Substitutions in a minibinder against nodulation protein L

The surface this binder covered on nodulation protein L, from Hypocreomycetidae, was made mostly of two stretches of beta strand and their flanking loops. It offered backbone groups for hydrogen bonding, several hydrophobic side chains and a few charged ones. The binder was an 88-residue minibinder. All structures and outcomes here were computed, and none was checked by experiment.

Target sequence: MNFGFTVLDTSLVVIGERVMLGPNVHIYSAGHDTSVLSRVKCIEFGHPVRIEDDCWIGGNVTILAGVTIGRGCTVGAGSVVSRSLPPFSVALGSPAKVIKRLPTLEEELADPRNIYHRFPDRS

Starting binder sequence: SRPRVILRVHGLPITMVIDDPDFRPEAERVERDPDAPPSDRSALRVTLFYERDGEPREVTFDGRELTSASMERKMRAAGIDSVRVVVQ

In the starting model, R4, I6 and R8 on binder strand 1 made backbone hydrogen bonds with target I15, V13 and S11. On binder strand 3, E28, V30 and R32 did the same with target G46, E44 and C42. A script made each variant from the best design so far, which I call the template. Substitutions always refer to the binder.

My read on P25E with L48N was a probable loss in predicted affinity. Binder P25, on strand 3, had rested against target L12 and V14 and hydrogen bonded through its backbone to target R50, while binder L48, on strand 4, also met target L12. The variant could not be placed reliably. Putting polar groups at this hydrophobic patch was a plausible cause, though either substitution could have been responsible.

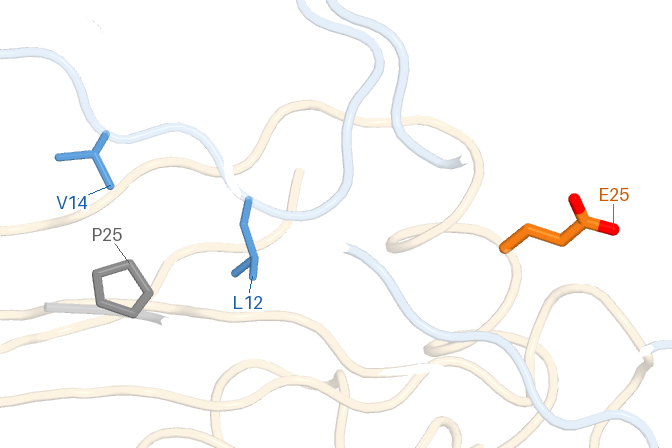
P25E laid onto the template's pose, with the old side chain gray, the new one orange and target L12 and V14 blue. Each close-up shows one of several predicted models, with close polar atoms joined by dashes; the text goes by what most predictions agree on, which may be fewer bonds.

P3L with P25A was likely, relative to the template, very detrimental to predicted binding. Binder P3, on strand 1, had only grazed target I15, G16 and E17. No dependable pose emerged, but a second setback involving binder P25 suggested that its ring mattered, perhaps by restraining the backbone as well as by packing.

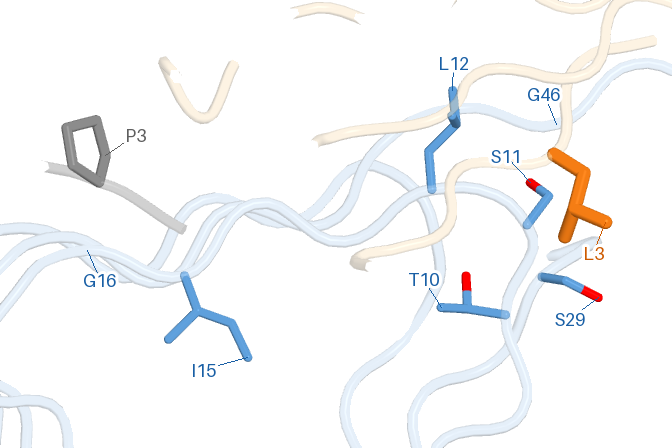
P3L laid onto the template's pose, with target residues including L12, I15 and G16.

Modelled binding after R24L with A27V was weaker. On binder strand 3, R24 had sat near the like charge of target R50, and A27 had brushed target L12 and G46 through P48. Removing a possible repulsion might have been expected to help, and without a trustworthy pose the contacts could not explain the loss.

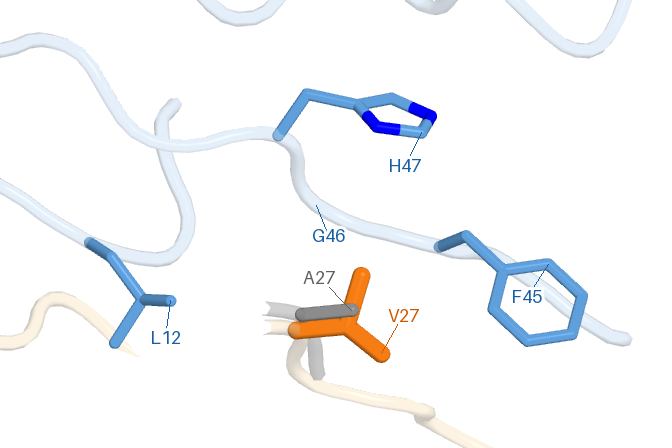
A27V with target L12, F45, G46 and H47.

Predicted affinity for R8L with V30N was severely compromised. Binder R8 had leaned on target T10 and paired with the backbone of target S11, while binder V30 paired with target E44. The variant's placement was uncertain. Asparagine favors strands less than valine does, so poorer pairing was one possibility, but both contact strands had changed at once.

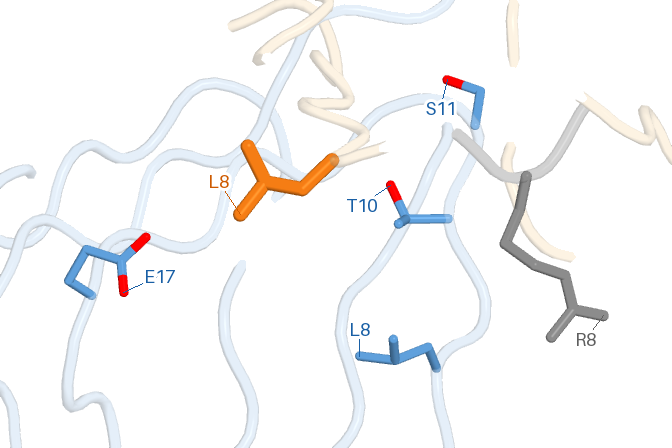
R8L laid onto the template's pose, with target L8, T10, S11 and E17.

I read R8H with P13L as a probable large gain in predicted affinity, and this variant became the template. Binder H8 kept the backbone bond to target S11 and lay against target loop residues V7, L8 and D9, where arginine had met target T10. Binder position 13, on strand 2, had no persistent target contact as either residue. Elsewhere, binder S1 gained a backbone bond with target R18, binder D19 approached the like charge of target E17, and binder P25 lost its packing on target L12. The new loop contacts may have helped, as may an indirect effect of leucine on the binder's fold.

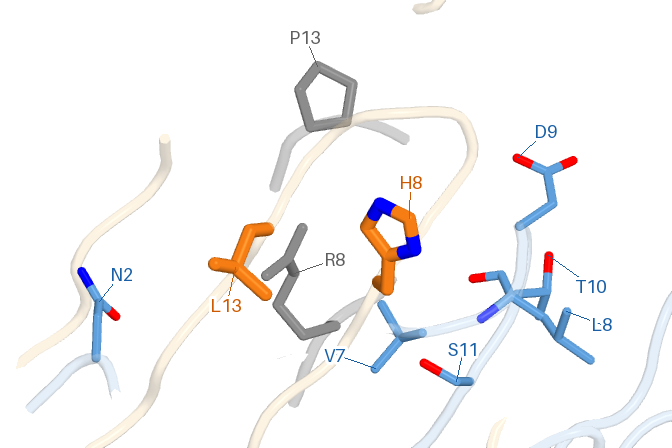
R8H and P13L with target N2 and V7 through S11.

R4Y with L13I was predicted to be detrimental relative to the new template. Binder Y4 kept the backbone bond to target I15 but gave up arginine's contact with target M1, and binder position 13 still had no stable partner. Binder E28 also lost a hydrogen bond to target S11. None of these differences clearly explained the decline.

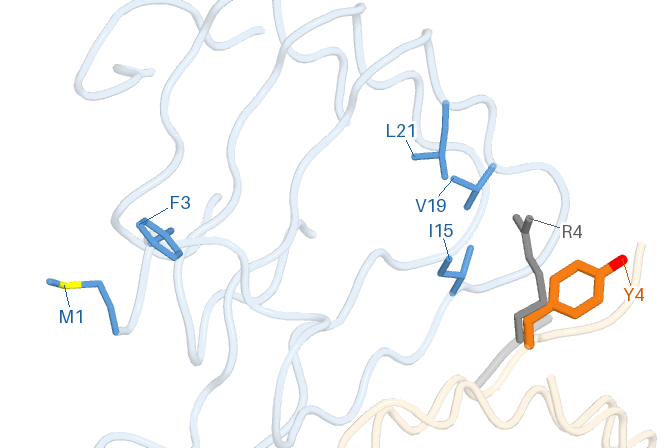
R4Y with target M1, F3, I15, V19 and L21.

Computed binding after E31R with L48Y was much weaker. Binder E31 had lain against target I43, while binder L48 by now only skimmed target L12. No convincing pose was found, so I could not separate the charge reversal on strand 3 from the added bulk on strand 4.

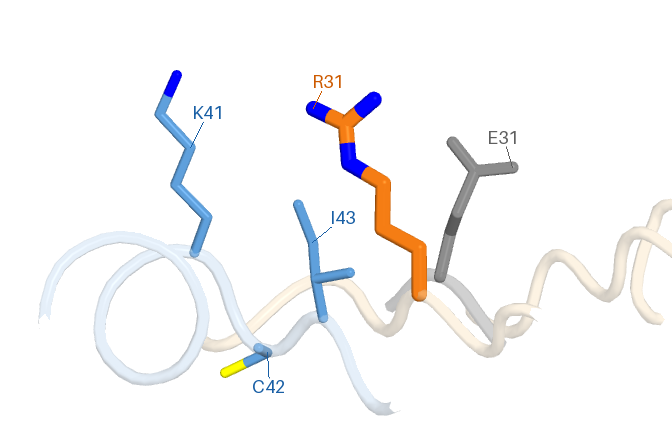
E31R with target K41, C42 and I43.

Predicted affinity for R4F with R24A was compromised. Binder F4 traded target M1 for target F3 and kept its backbone bond. Binder R24 had been lying along target R50 and forming a salt bridge with target E52, and alanine did neither. Losing that reach may have cost something, although binder S1 and P3 also lost contacts with target R18 and E17.

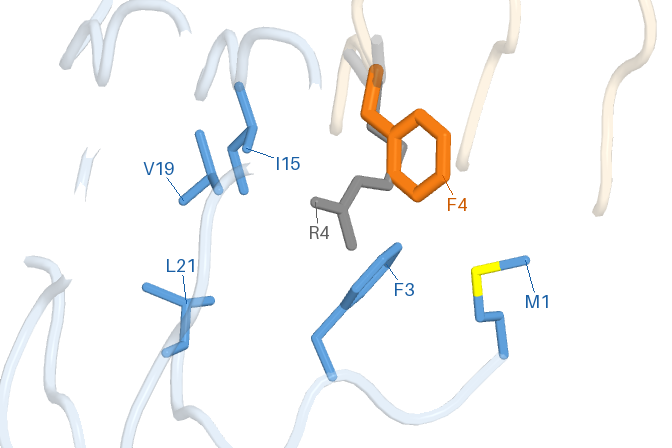
R4F with target M1, F3, I15, V19 and L21.

My read on G11L was a probable large loss in predicted affinity. Binder G11 sat in a loop with no lasting target contact, yet replacing it alone left no reliable pose. Glycine can adopt backbone angles that strain other residues, so I inferred that the loop after strand 1 needed either that freedom or the small size.

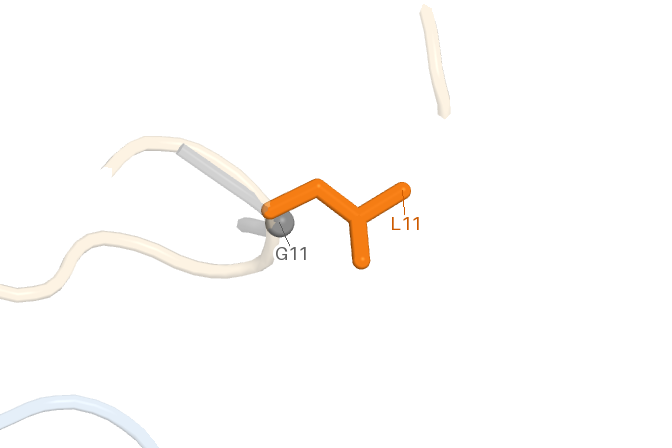
G11L, with no target residue close enough to be drawn.

H8Y with R24W was likely, compared with the template, very harmful to predicted binding. Binder Y8 retained histidine's contacts, and binder W24 lay against target V14 and R50 but lacked the salt bridge to target E52. Binder V5 and P25 gained packing on target V14 and L12, while binder S1 and P3 again lost their contacts. The extra hydrophobic contact apparently did not make up for what was lost.

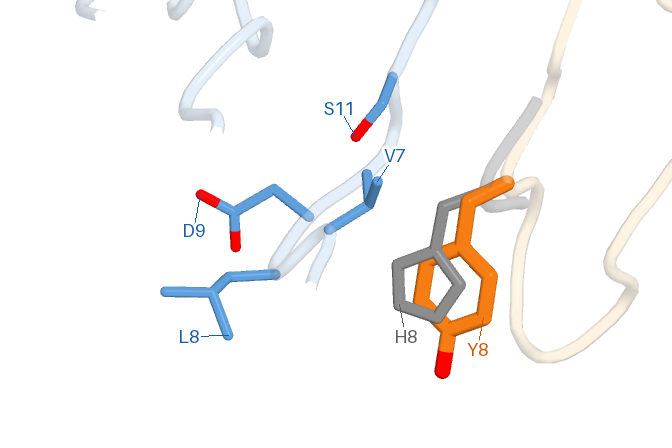
H8Y with target V7, L8, D9 and S11.

Binding after P25Q with Q88K was predicted to be much weaker. Binder P25 had covered target V14, whereas binder Q88, on strand 6, had no regular contact. The variant could not be positioned with confidence. I suspected the loss of proline, though it was never replaced on its own.

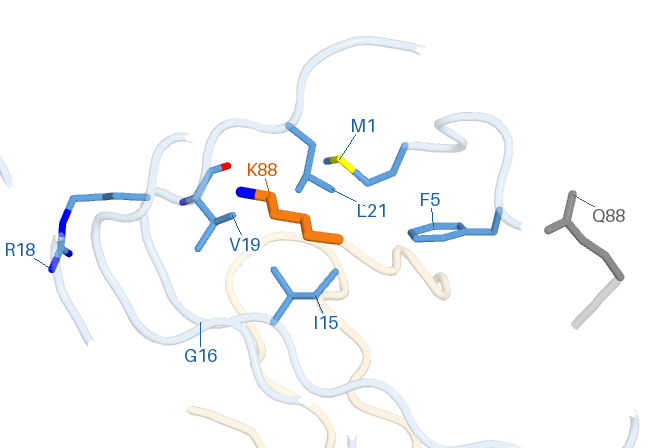
Q88K laid onto the template's pose, with target residues including I15, G16 and R18.

Predicted affinity for E28V was improved, and the substitution was carried forward. Binder E28 had hydrogen bonded to the backbone of target S11 and touched target L12. Valine gave up both, kept the packing and backbone bond with target G46, and came with a new contact between binder I6 and target F3. Beta-branched valine favors strands, so it may have steadied the pairing while avoiding the cost of partly burying a charge.

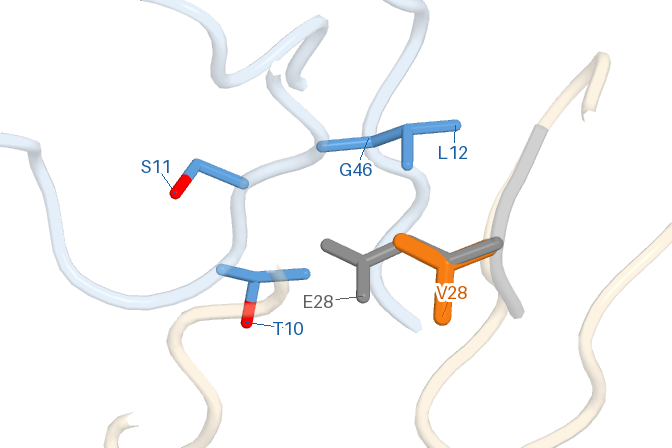
E28V with target T10, S11, L12 and G46.

I read P3Q with R4T as a probable gain in predicted affinity, and both entered the template. Binder position 3 remained only lightly in touch with target V14 and I15. Binder T4 kept the backbone bond to target I15 while shedding arginine's contacts with target M1 and F3, and binder R2 settled against target E17. Threonine's strand preference and small size might explain why this pair fared better than those with an aromatic residue there, but glutamine could also have contributed.

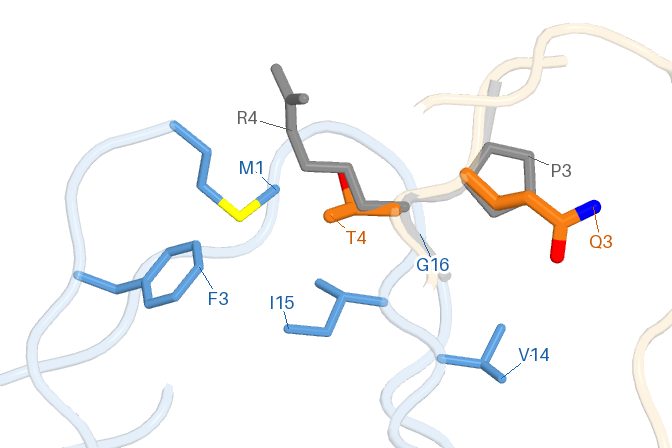
R4T and P3Q with target M1, F3, V14, I15 and G16.

L7M was likely neutral for predicted binding, so the template stayed as it was. Binder L7 had pressed against target L12, whereas methionine only grazed target S11 and L12. That particular packing contact therefore seemed dispensable, at least with another hydrophobic residue in place.

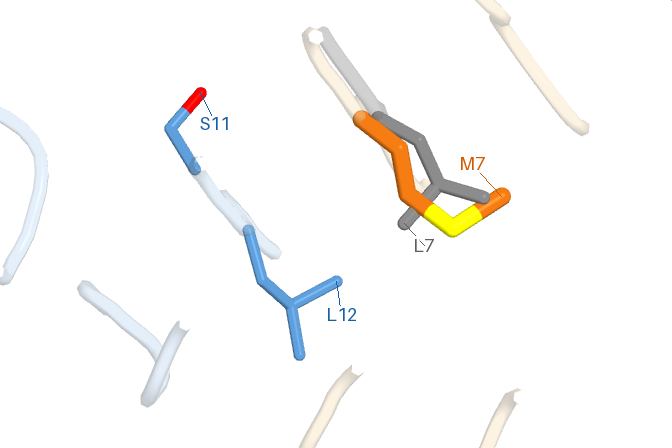
L7M with target S11 and L12.

Modelled binding after L7N with R24Q was weaker. Binder N7 exchanged packing on target L12 for a hydrogen bond to the backbone of target S11, to which binder H8 also gained a bond. Binder Q24 scarcely reached target R50, losing arginine's packing along with its like charge. New hydrogen bonds must repay the cost of displacing water, and these may not have, though either substitution could have caused the decline.

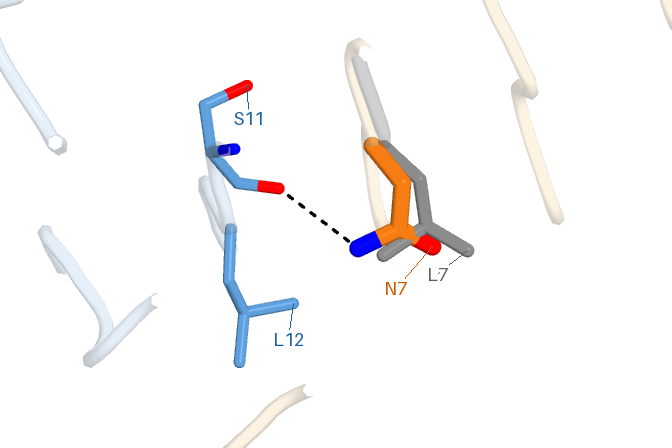
L7N with target S11 and L12.

Predicted affinity for E26V with R32Y was essentially unaltered, and neither was kept. Binder V26 lost glutamate's salt bridge to target R50. Binder Y32 preserved the backbone bond and packing with target C42 and added contact with target E44. The two effects may have cancelled, or both may have been small.

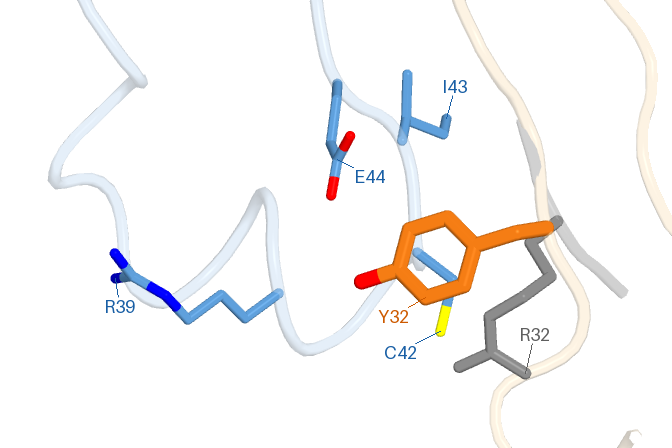
R32Y with target R39, C42, I43 and E44.

My read on E26F with R29Y was a probable loss in predicted affinity. Binder F26 replaced the salt bridge to target R50 with only glancing contacts, while binder Y29 lay on target I43 and F45 just as arginine had. The lost bridge may have mattered here, even though binder R24 regained its bridge to target E52 and binder Q3 picked up packing on target V14.

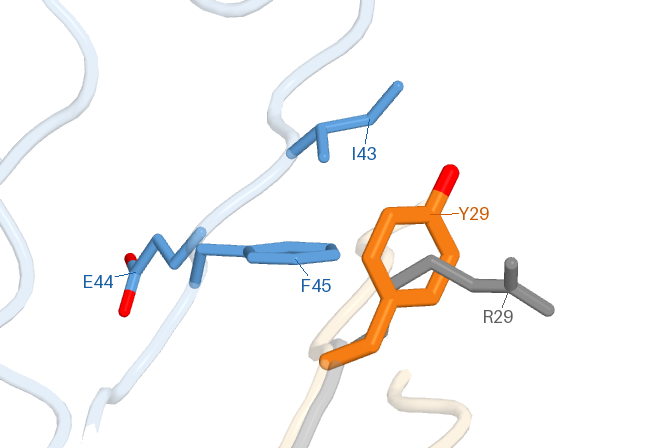
R29Y with target I43, E44 and F45.

L7M with H8R was predicted to be neutral relative to the template, and was not kept. Binder M7 again only skimmed target S11 and L12. Binder R8 lost histidine's hydrogen bond to the backbone of target V7, but lay along target V7, L8 and D9 and stayed paired with target S11. Since L7M alone had been neutral, histidine and arginine seemed interchangeable in this background, a reason not to credit the earlier large gain to R8H alone.

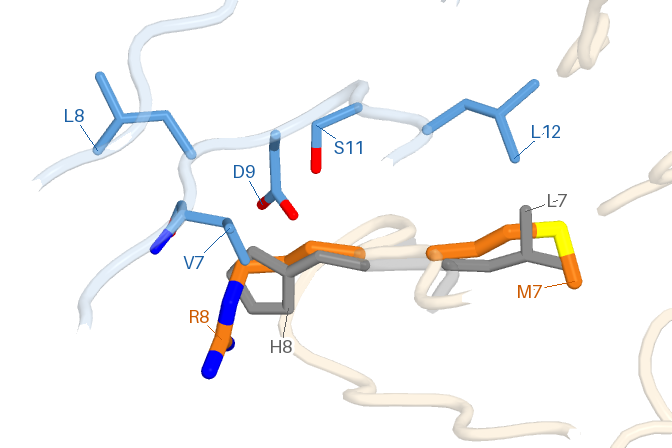
H8R and L7M with target V7, L8, D9, S11 and L12.

Computed binding after R2M with V9A was about the same, and the template was unchanged. Binder M2 stayed against target E17 and added a hydrogen bond to it from its backbone. Binder position 9 only brushed the target loop around D9 with either side chain. Both positions appeared tolerant of these changes.

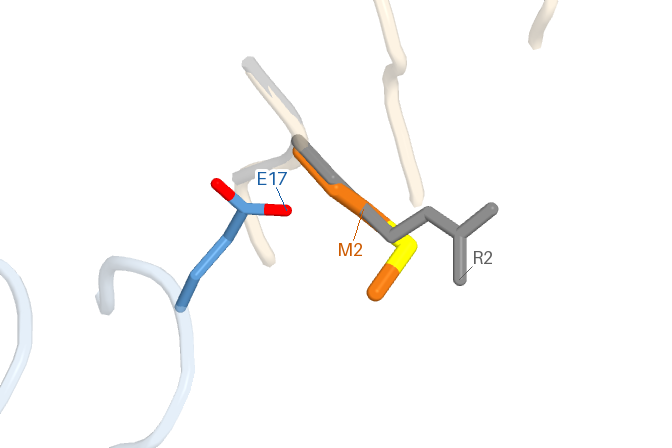
R2M with target E17.

The best design overall carried P3Q, R4T, R8H, P13L and E28V. It was predicted to bind far better than the start, with a confidently modelled interface.

Final binder sequence: SRQTVILHVHGLLITMVIDDPDFRPEAVRVERDPDAPPSDRSALRVTLFYERDGEPREVTFDGRELTSASMERKMRAAGIDSVRVVVQ

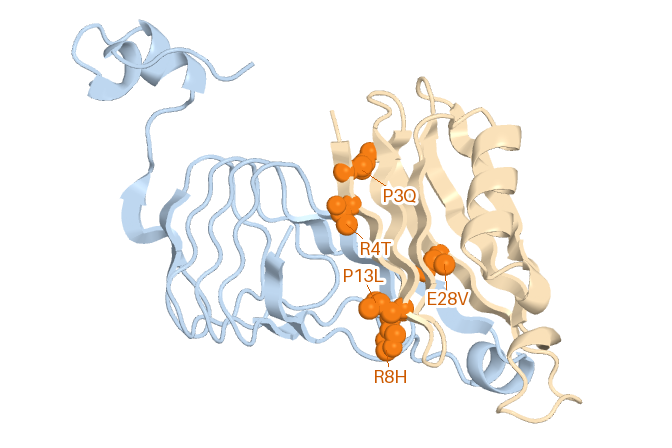
The whole final complex, with the target pale blue, the binder pale orange and the side chains that differ from the start as orange spheres.

The predictions favored a binder that paired backbone to backbone along two stretches: binder T4, I6 and H8 with target I15, V13 and S11, and binder V28, V30 and R32 with target G46, E44 and C42. Compact, beta-branched side chains appeared to suit this arrangement, most clearly valine at binder position 28 and more tentatively threonine at 4. Binder position 7 accepted leucine or methionine beside target L12, and binder position 8 accepted histidine or arginine against the target loop. Near target V14 and R50, the favored design retained binder R24, P25 and E26, supplying a long cationic side chain, a rigid nonpolar ring and a salt bridge, although the glutamate could be lost in one pairing.

The predictions argued against replacing binder R24 or P25, putting aromatic residues at binder position 4, or putting asparagine at binder positions 7, 30 or 48, though all that evidence came from double substitutions. The clearest single warning was against adding bulk at binder G11, where the models favored glycine even though it made no steady contact with the target.